Interviewer: The target is a universal stress protein from Spirosoma, possibly just one domain of it: MKKALFITNCSVDSALALRNWAVENKQESIALTVVHPYDLESWELNKQAIKEAKQRAQYQLGSWLELLARLDGPDGWPGTLQTETLMASPRLAATIHLLLRTYDYVVVEDPWNQTPLVSAELLRRSGAQLCPLAESAGVLR

The starting design is a 64-residue minibinder: RTLAELAREVLEDLRDTDDPDLRDIDEVSREKDDDGDTYIVLKSPGSRHPYFVEIDDDEYASLA

Where do they meet?

Designer: The binder's first helix lies against a target helix bearing Arg91, Thr95, Leu99 and Leu100. Its third strand pairs with the target's strand at Met87, and the preceding loop reaches the target's Asp39 and Leu45. All structures and binding effects here are computed, and only experiments could confirm them.

Interviewer: If we change the binder's tyrosine 51 to phenylalanine and phenylalanine 52 to leucine, do we lose predicted affinity?

Designer: No, we gain it. Both sit in the third strand. Without the hydroxyl, Phe51 still touches the target's Leu92 and adds Ala88. Leu52 keeps the backbone pairing and packing with Met87 and adds Ile50. Nonpolar side chains probably fit this greasy surface better, though the credit can't be divided. This mutant becomes the current lead.

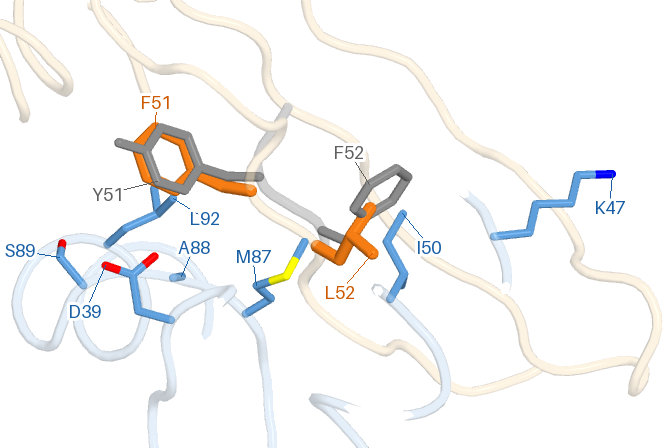
Tyrosine 51 to phenylalanine and phenylalanine 52 to leucine near target Ile50, Met87, Ala88 and Leu92, with old side chains gray, new ones orange and target residues blue. Each close-up shows one of several predicted models, with close polar atoms joined by dashes; the text follows the consensus of the predictions, so the two can differ.

Interviewer: Would a mutant with proline 50 to leucine and isoleucine 55 to tryptophan outcompete the current lead?

Designer: No, it is predicted to lose badly, with no reliable binding arrangement. These loop residues flank the third strand: Pro50 rests on the target's Leu45, and Ile55 grazes Leu100 and Arg101. Losing proline's rigidity or adding tryptophan's bulk could unsettle the strand.

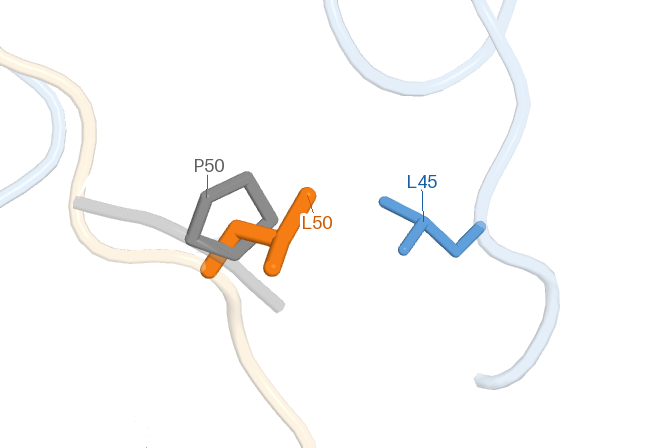
Proline 50 to leucine, overlaid on the lead's pose, beside target Leu45.

Interviewer: What is the expected affinity change for valine 53 to methionine with glutamate 54 to tyrosine?

Designer: A large decrease, and the complex becomes uncertain. In the lead's third strand, Val53 nestles against the target's Leu86 and Ile96, while Glu54 forms a salt bridge with the target's Lys54. Both replacements are larger and may crowd the paired strands.

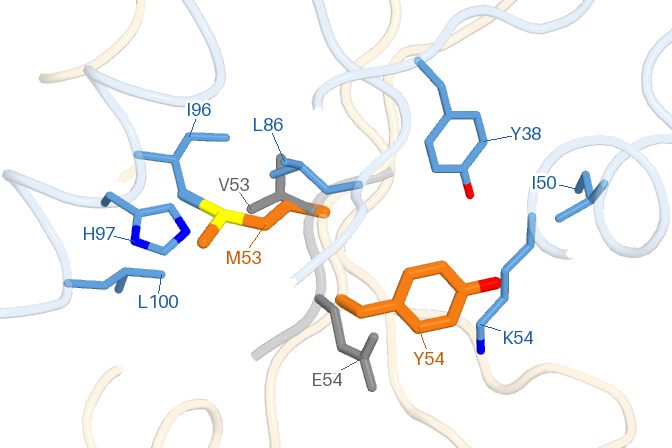
Valine 53 to methionine and glutamate 54 to tyrosine near target Lys54, Leu86 and Ile96.

Interviewer: Is leucine 6 to tyrosine with glutamate 59 to serine favourable or unfavourable for binding?

Designer: Strongly unfavourable in the prediction, which finds no convincing placement. Leu6, in the first helix, meets the target's Leu99 and Leu100; Glu59, in the third, pairs with Arg101. Tyrosine may fit poorly, and serine cannot form that salt bridge. Either could be responsible.

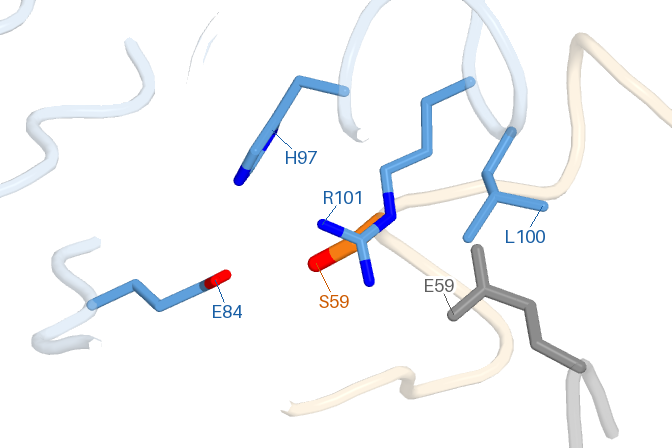
Glutamate 59 to serine, overlaid on the lead's pose, near target Leu100 and Arg101.

Interviewer: If we change arginine 48 to phenylalanine and histidine 49 to phenylalanine, do we lose affinity?

Designer: No, predicted affinity is about the same. In this loop, Arg48 lies against the target's Trp43, which Phe48 only brushes. Phe49 keeps histidine's contacts with Leu40 and Leu45 but loses Met87 and the hydrogen bond to Asp39. The greasier rings bring no evident advantage, so the lead stays.

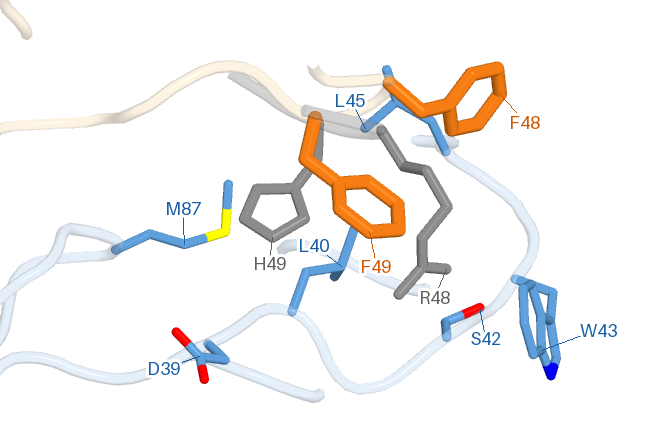
Arginine 48 and histidine 49, each to phenylalanine, near target Asp39, Leu40, Trp43 and Leu45.

Interviewer: Would leucine 52 to valine with glutamate 54 to asparagine outcompete the current lead?

Designer: No, it would plausibly lose by a wide margin; the model cannot place it with confidence. Valine may be too short to cover the target's Ile50 and Met87 as leucine does, and asparagine lacks the charge that pairs with Lys54. Their effects can't be separated.

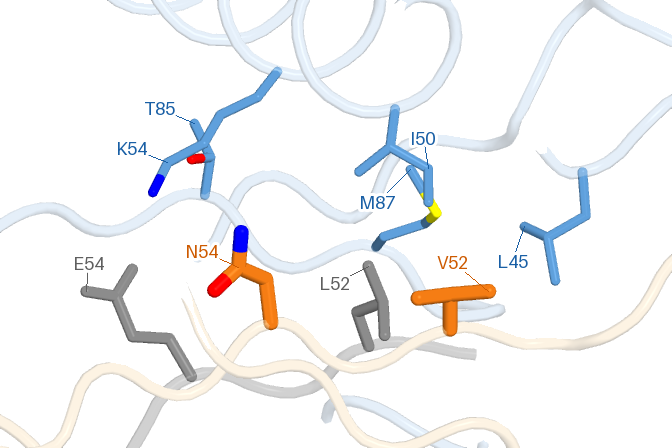
Leucine 52 to valine and glutamate 54 to asparagine near target Ile50, Lys54 and Met87.

Interviewer: What affinity change is expected from arginine 1 to glutamate with isoleucine 55 to aspartate?

Designer: A steep decrease, with no dependable docking. The lead's terminal Arg1 hydrogen-bonds to the backbone of the target's Leu99, and Ile55 skims Leu100. Glutamate cannot donate that bond, and aspartate would bring charge near a leucine, so either may contribute.

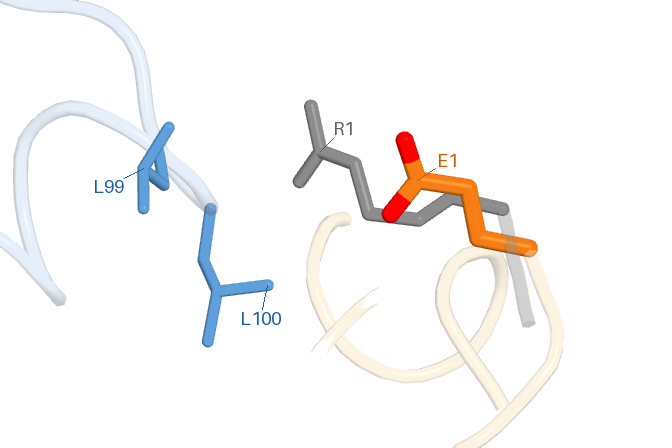
Arginine 1 to glutamate, overlaid on the lead's pose, beside target Leu99 and Leu100.

Interviewer: Is serine 47 to arginine favourable or unfavourable?

Designer: Favourable for predicted binding. Ser47, in the loop before the third strand, has no lasting contact with the target. Arginine is long and positively charged, and it reaches the target's Asp39 to form a salt bridge, which probably explains the gain. It joins Phe51 and Leu52 in the current lead.

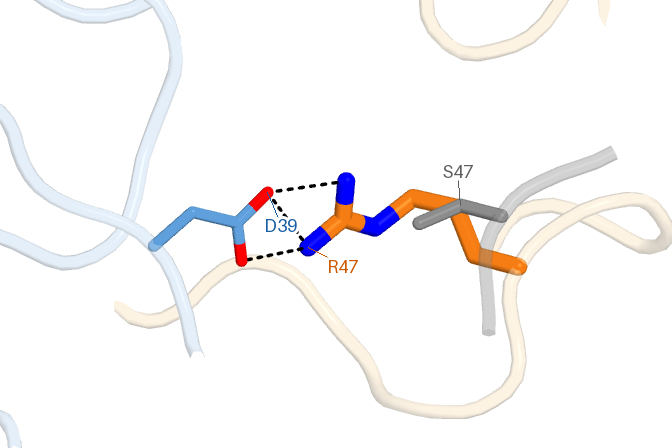
Serine 47 to arginine beside target Asp39.

Interviewer: If we change lysine 43 to arginine and glutamate 54 to proline, do we lose affinity?

Designer: No, we are predicted to gain it. Position 43, in the second strand, has no consistent target contact either way. Pro54 gives up the salt bridge to the target's Lys54 but packs against Glu84 and Leu86, with a backbone hydrogen bond to Arg101. Its compact ring is the likelier cause, though it isn't tested alone. Losing that bridge is therefore probably not the whole explanation for the tyrosine and asparagine mutants. Both replacements carry forward.

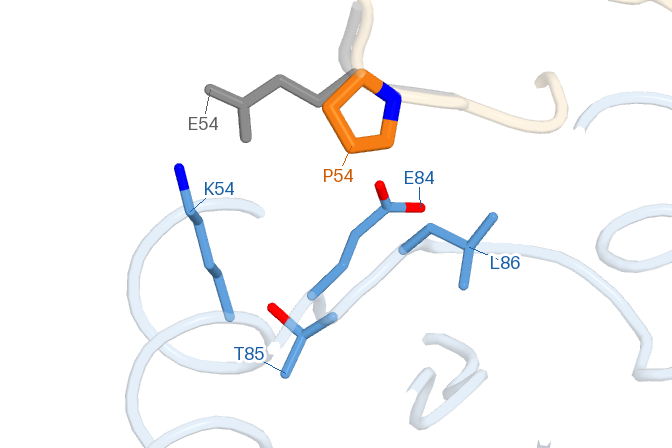
Glutamate 54 to proline near target Lys54, Glu84 and Leu86.

Interviewer: Would aspartate 13 to leucine with threonine 17 to serine outcompete the current lead?

Designer: Plausibly not; they look evenly matched. Asp13, in the first helix, forms a salt bridge with the target's Arg91 and hydrogen bonds with Thr95 and Ser119. Leucine trades these for wider packing, adding Leu99, Glu121 and Arg125, and the binder's Glu12 pairs with Arg125. In the following loop, Ser17 touches Arg91 less than threonine does. Gains and losses seem to cancel, and the lead stands.

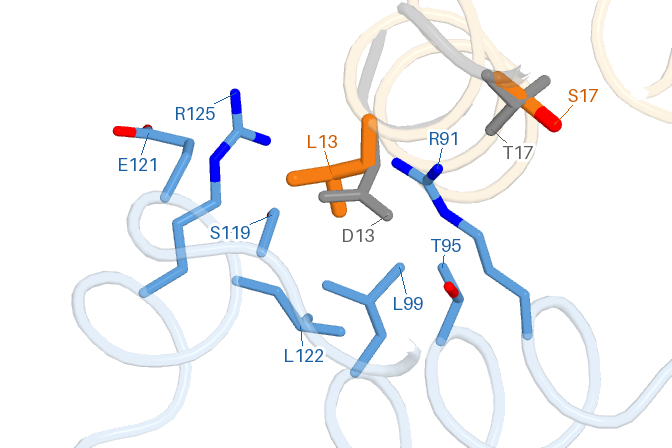
Aspartate 13 to leucine and threonine 17 to serine near target Arg91, Thr95, Leu99 and Arg125.

Interviewer: What is the expected affinity change for aspartate 18 to proline with aspartate 24 to methionine?

Designer: None to speak of. Pro18, in a loop, settles against the target's Thr115, which aspartate hardly reaches. Position 24, in the second helix, makes no stable contact before or after, and the binder's His49 loses its bond to Asp39. Neither replacement is kept.

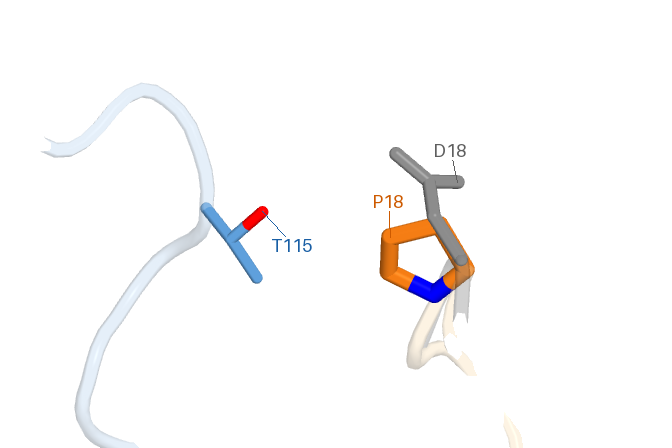
Aspartate 18 to proline beside target Thr115.

Interviewer: Is leucine 6 to arginine favourable or unfavourable?

Designer: Very unfavourable, as modelled, and no credible complex emerges. Here the replacement stands alone. It puts a long, charged side chain where leucine meets the target's Leu99 and Leu100. With the earlier tyrosine mutant, this suggests the patch wants a nonpolar partner of modest size.

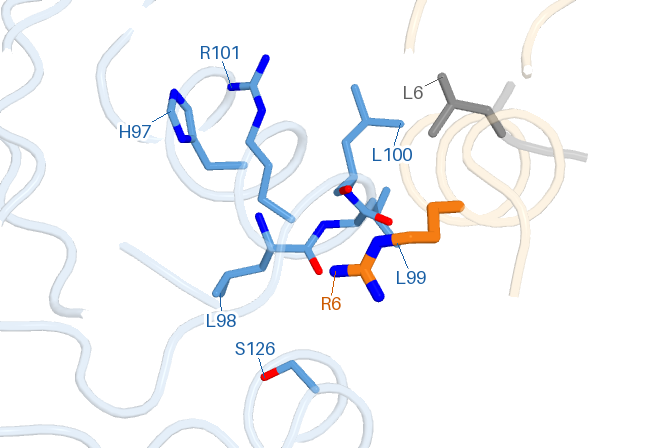
Leucine 6 to arginine, overlaid on the lead's pose, near target Leu99, Leu100 and Arg101.

Interviewer: If we change aspartate 16 to glutamate and leucine 52 to tyrosine, do we lose affinity?

Designer: Yes, predicted affinity falls sharply. The loop residue Asp16 forms a salt bridge with the target's Arg91, which the longer glutamate fails to hold. Tyr52 retains leucine's backbone pairing and packing with Met87. Elsewhere, the binder's Leu14 leaves Arg91 and His49 lets go of Asp39. A looser hold on Arg91 may matter, but the contacts don't fully explain so large a drop.

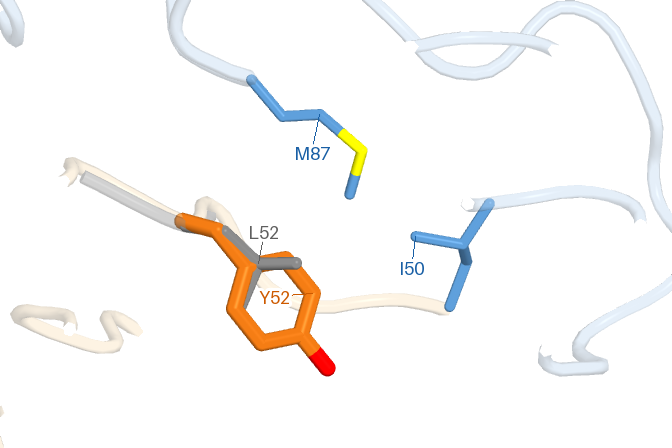
Leucine 52 to tyrosine near target Ile50 and Met87.

Interviewer: Would leucine 3 to isoleucine with aspartate 13 to leucine outcompete the current lead?

Designer: Plausibly not; the prediction puts them about level. Position 3, in the first helix, stays out of regular contact. Leu13 again swaps polar bonds for packing across the target's Thr95, Leu99, Glu121, Leu122 and Arg125, this time also losing the backbone bond to Arg91. It again looks like an even trade, so the lead is unchanged.

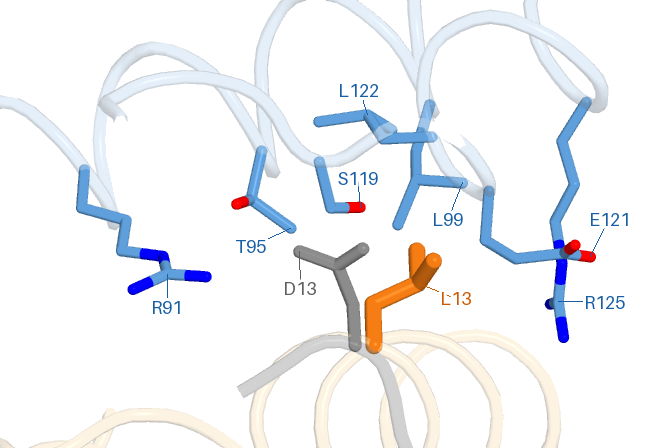
Aspartate 13 to leucine near target Arg91, Thr95, Leu122 and Arg125.

Interviewer: What affinity change is expected from isoleucine 40 to leucine with tyrosine 60 to phenylalanine?

Designer: Essentially none. In the second strand, Ile40 just grazes the target's Leu100, whereas Leu40 leans on Ile96. Position 60, in the third helix, holds no target contact either way. The binder's Glu59 gains contact with Leu100, and His49 loses its bond to Asp39. These small shifts leave the lead in place.

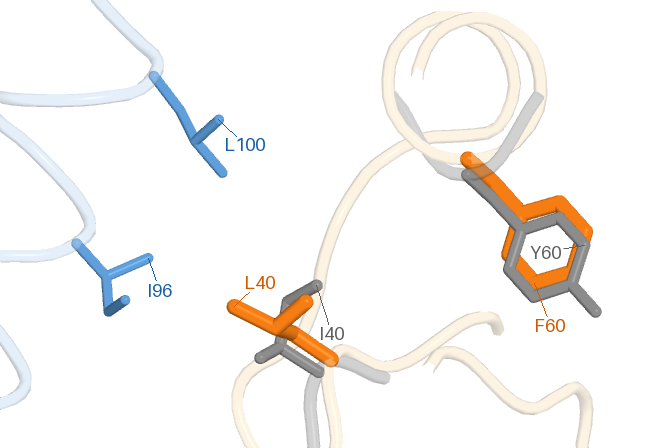
Isoleucine 40 to leucine and tyrosine 60 to phenylalanine, with target Ile96 and Leu100.

Interviewer: Is aspartate 13 to tyrosine favourable or unfavourable?

Designer: Unfavourable for predicted binding. Tyrosine covers the same target residues as leucine and hydrogen-bonds to Ser119, but drops aspartate's bonds to Arg91 and Thr95. The binder's Leu6 slips off Leu99 and Leu14 off Arg91, despite new contacts such as its Asp19 pairing with Arg91. Since leucine is tolerated, the likely problem is the ring's bulk shifting the helix.

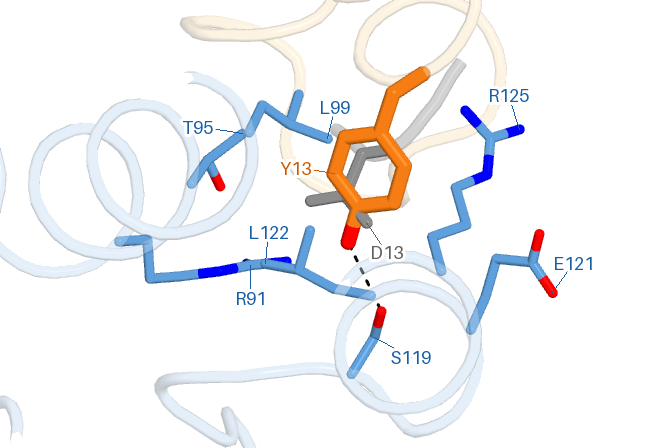
Aspartate 13 to tyrosine near target Arg91, Thr95, Leu99 and Ser119.

Interviewer: Which design comes out best overall?

Designer: The one carrying Arg43, Arg47, Phe51, Leu52 and Pro54. It is predicted to bind far better than the start, with a confidently modelled interface: RTLAELAREVLEDLRDTDDPDLRDIDEVSREKDDDGDTYIVLRSPGRRHPFLVPIDDDEYASLA

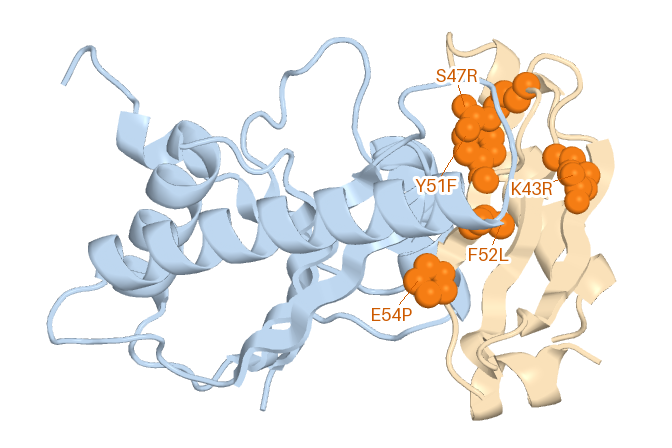
The whole final complex, target pale blue and binder pale orange, with side chains that differ from the start as orange spheres.

Interviewer: So what does this target want from a binder?

Designer: The predictions favour a strand paired with the target's Met87 and lined with nonpolar side chains: the binder's Phe51 against Ala88 and Leu92, Leu52 against Met87, Val53 against Leu86 and Ile96, and Pro54 against Glu84 and Leu86. They also favour the binder's Leu6 on Leu99 and Leu100.

Around that core, they favour complementary charges: the binder's Arg47 for the target's Asp39, Asp13 and Asp16 for Arg91, and Glu59 for Arg101, although leucine serves about as well at 13.

They argue against arginine at 6 and tyrosine at 13. Changes at 1, 16, 50, 53, 55 and 59, and valine or tyrosine at 52, also call for caution, though these fare badly only as parts of pairs. Extra packing at the edges brings little predicted benefit.